Scientist: The target is UPF0102 protein CW354_07245 from Parvularculaceae: MTPGAETDRRRRAERGGRRAEFLASLTLMLKGFAILERRFKTPAGEIDLIAKRGPLLVFAKVKARGTADQAVEAVTASARRRIERAAGLFLARRAHLAECVMRYDILAVSGLRVRHKPDAWREGE

The starting design is an antibody Fv: VH: EVKLVESGGGLVQPGGSLKLSCATSGFTFSNALFYWVRQNSEKRLEWVAFINPDGKPTFYADIVKGRFTISRDNAKNTLYLQMSRLKSEDTAMYYCTRLESIMVTPNEVQVISSDWGQGTLVTVSA VL: DIQMTQTTSSLSASLGDRVTISCRASQDIDGYLNWYQQKPDGTVKLLIFYASRLYSGVPSRFSGSGSGTDYSLTISNLEQEDIATYFCQQTDEFPPTFGGGTKLEIL

Modelled complex:
Amino acid sequence: MTPGAETDRRRRAERGGRRAEFLASLTLMLKGFAILERRFKTPAGEIDLIAKRGPLLVFAKVKARGTADQAVEAVTASARRRIERAAGLFLARRAHLAECVMRYDILAVSGLRVRHKPDAWREGE
Amino acid sequence: EVKLVESGGGLVQPGGSLKLSCATSGFTFSNALFYWVRQNSEKRLEWVAFINPDGKPTFYADIVKGRFTISRDNAKNTLYLQMSRLKSEDTAMYYCTRLESIMVTPNEVQVISSDWGQGTLVTVSA
Amino acid sequence: DIQMTQTTSSLSASLGDRVTISCRASQDIDGYLNWYQQKPDGTVKLLIFYASRLYSGVPSRFSGSGSGTDYSLTISNLEQEDIATYFCQQTDEFPPTFGGGTKLEIL
């Protein structure tokens, strides 16, 4: 693979991820969530979307895959641990959110459709 | 009543430029997503460009990338398509469409082209 | 890209007939399939989304069915106003591709 071909493939993947993130955020907003953060980065990991609806605080992984099942399977145990650690760092500076109920969700995006897997895993799973 | 009206089409020489407009009313423009879709002389429909509500993420079909620019003016409720370096294969009826996000099951959303304009004809000919 | 095939490009039928228009995807699209009606004047309207859901304001004589790769649009009790070209579209993957259309003419 030439350097130019690798760069082009990476650019296409990033454009797909931005489409996926946008459609995922619309889905959460349709369900009444306010989007607090997009692409929240920490030394421990990155969270694609952070959203809140009343006392419910959602940390969401967005997958741009061909099917919803493929997207769910692609979130490895190590990816889940990184998201959990980033969620801890997010909350460490936001005491007003300390009493929220936390939930980890997956949004699988392909084409012009989104499949939402609420409560996709629990901390430590 | 949702209304979309395209304008700005016409006859142009190869290599020329046109700017299409899509004037809208009957819905909250600033929250809406839009496509441009075109239909060629063989009646085939193809997606051209997509824009989200804040106008920043824009996406293009490969065949128009680098030549077309989709944009929006939320103050004027108007969608635009700037076309440059036009080719004969760009000859088509150009439609703007409003996209709607629909919850099709409790956990599934589909984005659909719920409203279409009447179209504006672009002809690229020497 | 997902290829959408409507093998029948033109179809003739009589008023009151029941007509079925077919659409096939090159891969499983999991029901993310829309149907559009284009009138002779060029006006385009959405009829069906999610394979079988009737869009608001569309007469109930229109229905959609199918799964996997094979989908169909059925028009019951055909009326004069149903003279149009019908396009399927998949929304399972980018780019959202259309079928080639089926032109319906009434004898």

How does it sit?

Colleague: The structures and outcomes here are all computed, with nothing measured in an experiment. H: and L: mark the binder's heavy and light chains, each numbered sequentially, and unprefixed residues are the target's.

CDR-H3 runs along a target strand and its adjoining loop, with H:N107, H:V109 and H:V111 making backbone hydrogen bonds to H116, V114 and L112. CDR-H1 and CDR-H2 cover a helix around F22. The light chain helps enclose L112 and forms salt bridges with R113 and R115.

Scientist: The first variant combines H:N52R and H:V111T. H:N52 rests against F22, while H:V111 meets L112 through both backbone and side chain. What happens?

Colleague: It ranks far lower than the start, with no reliable bound arrangement. Arginine may be unwelcome by this arginine-rich helix, and threonine puts a hydroxyl into a nonpolar contact. Either could be responsible.

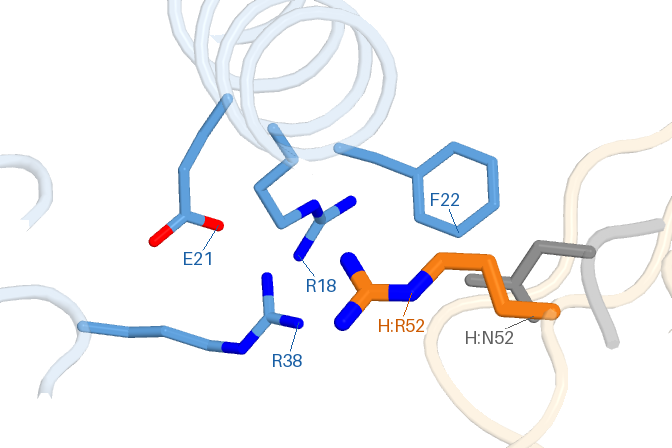
H:N52R is shown with R18, E21, F22 and R38, with the old side chain gray, the new one orange and target residues blue. In every panel, a dashed line is a polar contact in that particular model; the text follows the consensus of the predictions, so the two can differ.

Scientist: What about H:P57H? That CDR-H2 proline has no consistent contact with the target.

Colleague: It is predicted to diminish binding greatly, and the antibody's placement becomes uncertain. Contacts don't explain this, though proline's rigid ring may help shape the loop.

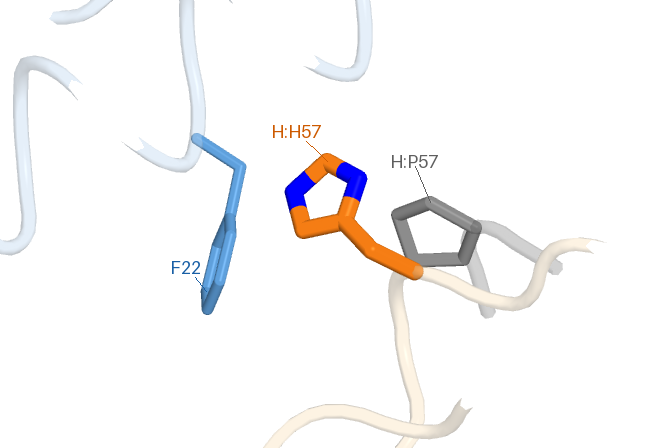
H:P57H is shown with the target's F22.

Scientist: Besides its backbone bond, H:N107 hydrogen-bonds to K31 and lies against H116 and P118. How does H:N107G fare?

Colleague: It ranks far lower and gives no dependable complex. Glycine removes the side chain and adds flexibility, probably costing those contacts and loosening the strand pairing.

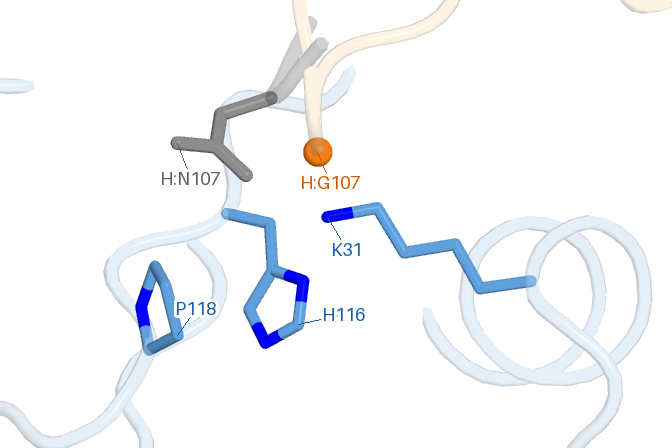
H:N107G is laid onto the earlier design's pose beside K31, H116 and P118.

Scientist: And H:N52S with L:Y32F? The asparagine touches F22, and the CDR-L1 tyrosine leans on R113.

Colleague: Predicted binding diminishes sharply, leaving no trustworthy contacts to read. Serine may cover F22 poorly, or the tyrosine hydroxyl may matter beside the target's arginines. The pair doesn't separate these possibilities.

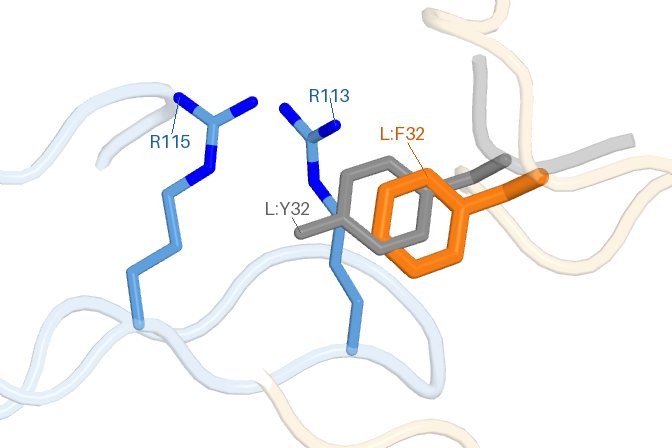
L:Y32F is shown with R113 and R115.

Scientist: Next are H:Y35R and L:T91V. Both original residues contact L112, and L:T91 also bonds to its backbone.

Colleague: This variant ranks far lower, without a clear binding position, so the start remains the running best. A plausible cause is the cost of burying arginine's charge against a leucine.

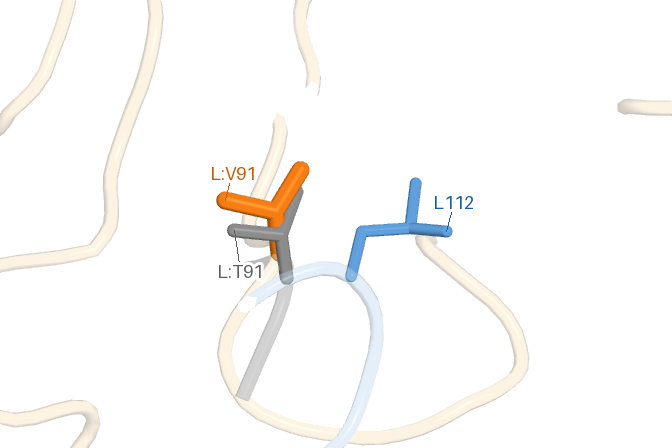
L:T91V is shown beside the target's L112.

Scientist: Suppose L:T91V, at that same L112 contact, comes with H:F59Y. H:F59 lies against R15 and R19.

Colleague: That pair is predicted to boost binding and becomes the running best. L:V91 keeps the backbone bond and packing with L112, while H:Y59 only grazes R19. Elsewhere, H:Q110 now meets R113, and L:Y32 gains packing and a hydrogen bond with R115.

Valine replaces threonine's hydroxyl with a methyl, which should suit a leucine neighbour, though neither substitution can take sole credit. Its presence here makes H:Y35R the likelier problem in the previous variant.

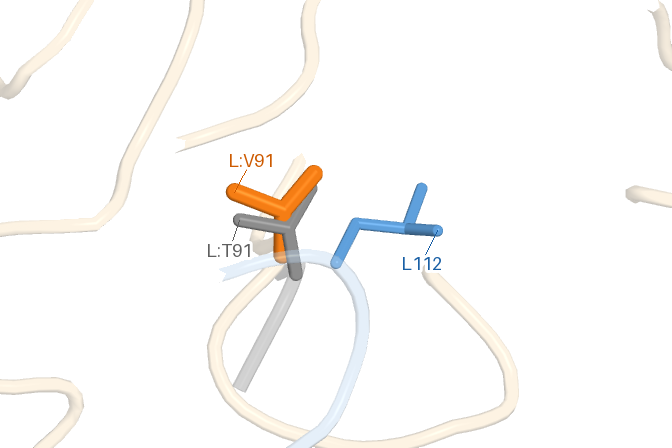
L:T91V is shown in this variant with L112.

Scientist: On that background, what do H:K56S and H:N107Y do? H:K56 has no regular partner, while H:N107 engages K31, H116 and P118.

Colleague: Together they rank far lower than the running best, and the complex is poorly defined. Since glycine alone was also costly at H:107, I suspect this position needs a compact polar side chain, and tyrosine is too bulky.

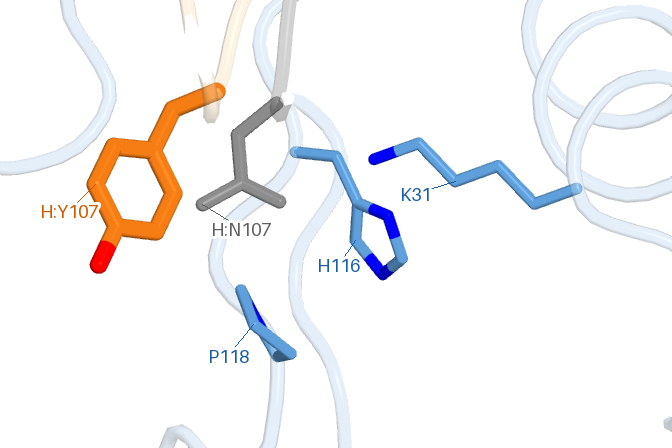
H:N107Y is shown with K31, H116 and P118.

Scientist: What if H:K56S, replacing that unengaged lysine, accompanies H:N52I at the F22 contact?

Colleague: This ranks higher, and both substitutions join the running best. H:I52 stays against F22, H:S56 hydrogen-bonds to R18, and H:W47 gains contact with L112.

Isoleucine offers the aromatic ring a nonpolar surface that arginine and serine may match less well. Removing lysine could also ease repulsion from the basic helix. Their shares are unresolved, but the result points further toward H:N107Y as the earlier liability.

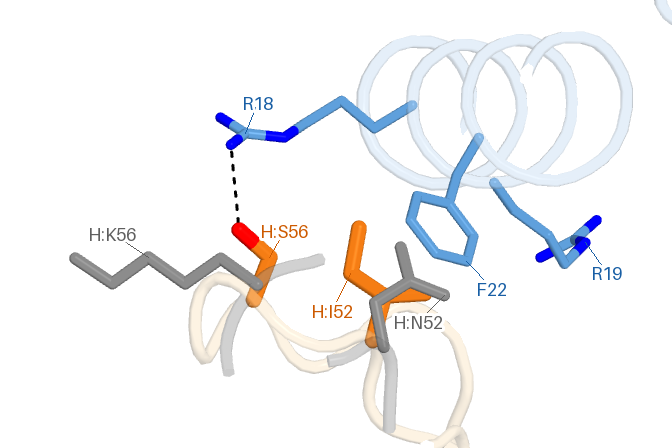
H:N52I and H:K56S are shown with R18, R19 and F22.

Scientist: Then come H:D54K and H:V111D. H:D54 makes no lasting contact, and H:V111 holds on to L112.

Colleague: They are predicted to diminish binding severely, with no convincing placement on the target. Aspartate would be hard to bury beside L112, echoing the concern with threonine there. Reversing the charge at H:54 may also be unfavourable near a positive helix.

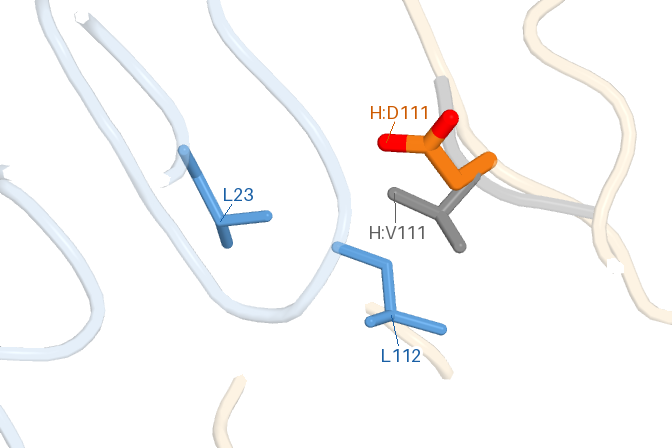
H:V111D is shown with L23 and L112.

Scientist: In CDR-L3, L:F94 touches R19, G111 and L112. How does L:F94D compare?

Colleague: It ranks higher and is carried forward. L:D94 forms a salt bridge with R19, while the ring's packing disappears, as does a hydrogen bond from the H:T58 backbone to R19. The gain belongs to this single substitution, presumably because pairing with the arginine's charge outweighs those losses.

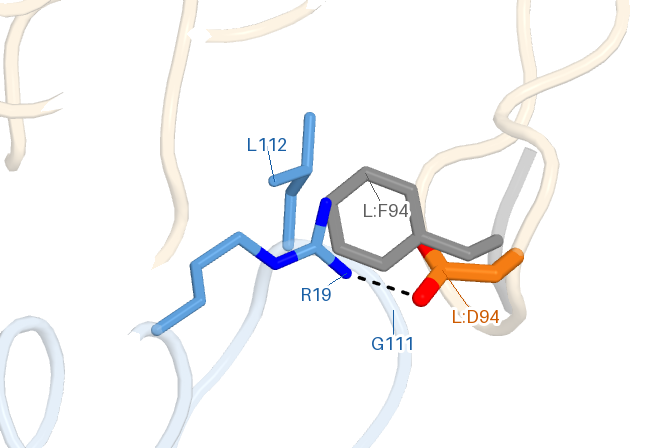
L:F94D is shown with R19, G111 and L112.

Scientist: What about H:L33I with H:E108D? H:L33 spans F22 and L26, and H:E108 lies along R115.

Colleague: The variant ranks lower than the running best. H:I33 keeps F22 but loses L26, H:D108 still touches R115, and H:Y35 picks up contact with L112. Isoleucine branches closer to the backbone, which may limit its reach across the helix, although the shorter acid could contribute too.

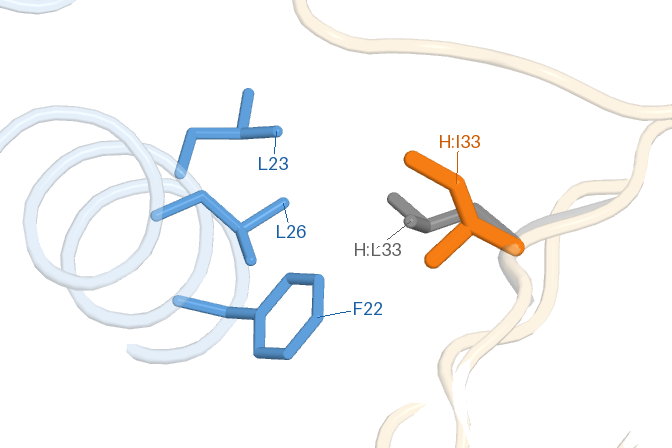
H:L33I is shown with F22, L23 and L26.

Scientist: Now take H:I52L and H:V109D. H:I52 contacts F22, while H:V109 sits against T27 and L30 and pairs with the V114 backbone.

Colleague: Binding is predicted to diminish greatly. H:L52 still meets F22. H:D109 keeps the backbone bond and T27 contact, even adding a hydrogen bond to T27, but both it and H:M103 lose L30. The likelier cause is a charge disrupting this nonpolar patch, though the leucine's effect isn't isolated.

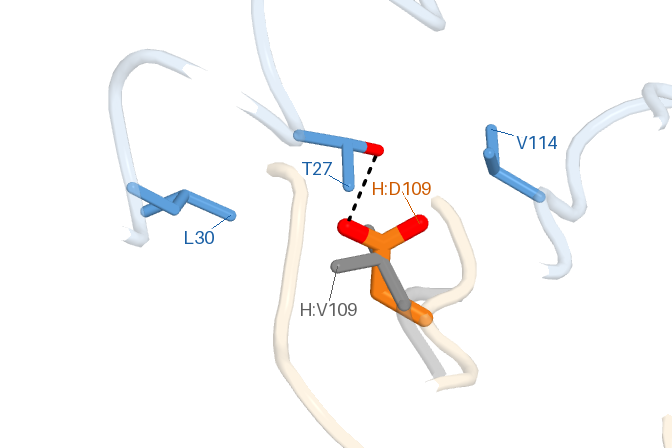
H:V109D is shown with T27, L30 and V114.

Scientist: How does H:N107D do, given the asparagine's hydrogen bond to K31 and its contacts with H116 and P118?

Colleague: It ranks about level, so the running best keeps asparagine. H:D107 makes a salt bridge with K31 and preserves the backbone bond and packing. Unlike glycine or tyrosine, aspartate has nearly asparagine's shape, suggesting that fit matters more than charge here.

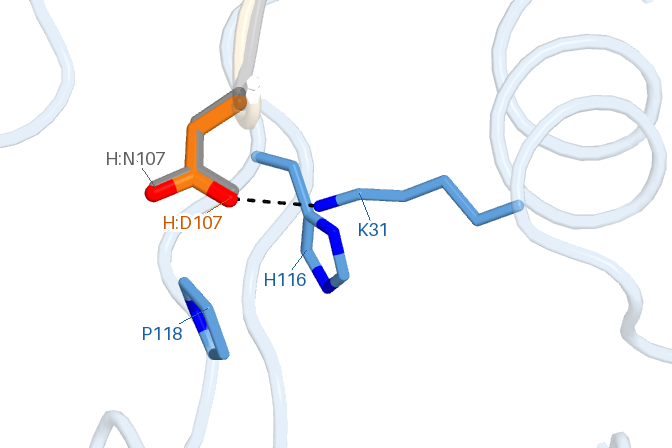
H:N107D is shown with K31, H116 and P118.

Scientist: And H:Y59M, where the tyrosine just brushes R19?

Colleague: Predicted binding is essentially unchanged, and tyrosine stays. Methionine makes similarly slight contact with R19, so neither side chain seems to contribute much directly.

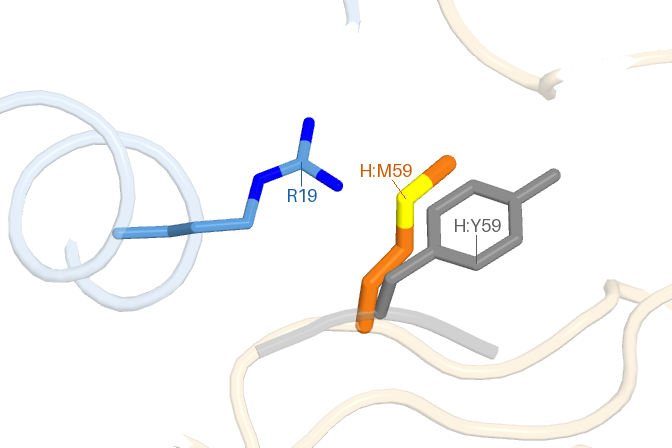
H:Y59M is shown with the target's R19.

Scientist: What does H:V111L do to the valine's packing and backbone bond with L112?

Colleague: The ranking is about the same, so valine is retained. H:L111 preserves both interactions and also reaches L23, without evident benefit. The site appears to accept a slightly larger nonpolar residue, whereas the polar replacements occurred in pairs that ranked far lower.

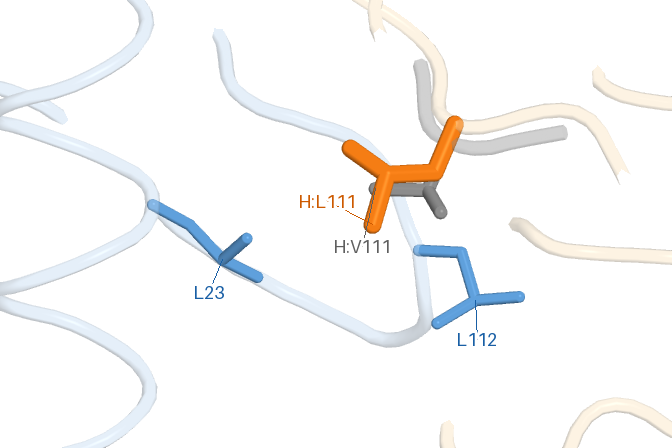
H:V111L is shown with L23 and L112.

Scientist: Which design is best overall?

Colleague: The one carrying H:N52I, H:K56S, H:F59Y, L:T91V and L:F94D. It ranks far higher than the start and has a confidently predicted interface. Its sequence is: VH: EVKLVESGGGLVQPGGSLKLSCATSGFTFSNALFYWVRQNSEKRLEWVAFIIPDGSPTYYADIVKGRFTISRDNAKNTLYLQMSRLKSEDTAMYYCTRLESIMVTPNEVQVISSDWGQGTLVTVSA VL: DIQMTQTTSSLSASLGDRVTISCRASQDIDGYLNWYQQKPDGTVKLLIFYASRLYSGVPSRFSGSGSGTDYSLTISNLEQEDIATYFCQQVDEDPPTFGGGTKLEIL

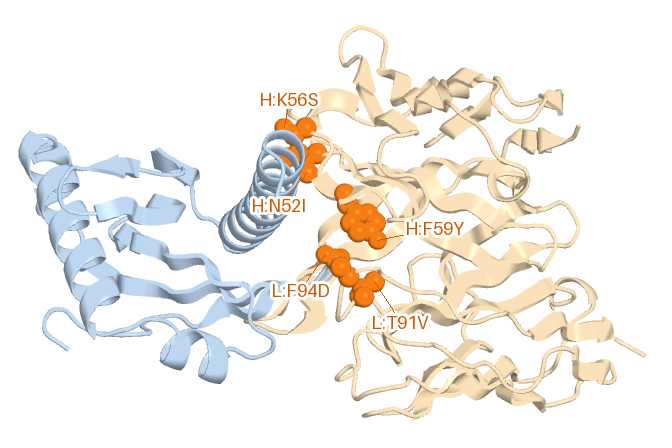
The whole final complex is shown with the target pale blue, the binder pale orange and side chains that differ from the start as orange spheres.

Scientist: So what does this target want from a binder?

Colleague: The predictions favor backbone pairing from CDR-H3 to L112, V114 and H116, surrounded by nonpolar side chains. That means valine at H:109 by L30, valine or leucine at H:111 and valine at L:91 around L112, and leucine at H:33 and isoleucine at H:52 over F22. H:107 suits a compact asparagine or aspartate facing K31.

Around that core, they favor acidic or hydrogen-bonding partners for the arginines: L:D94 for R19, H:S56 for R18, L:D92 for R113, and L:D30 and L:Y32 for R115. Of those, only L:D94 is supported by a single substitution.

They argue for keeping H:P57 and avoiding glycine at H:107. Less certainly, since these came in pairs, they disfavor a bulky ring at H:107, added positive charge in CDR-H1 or CDR-H2, and polar or charged replacements at H:109 and H:111.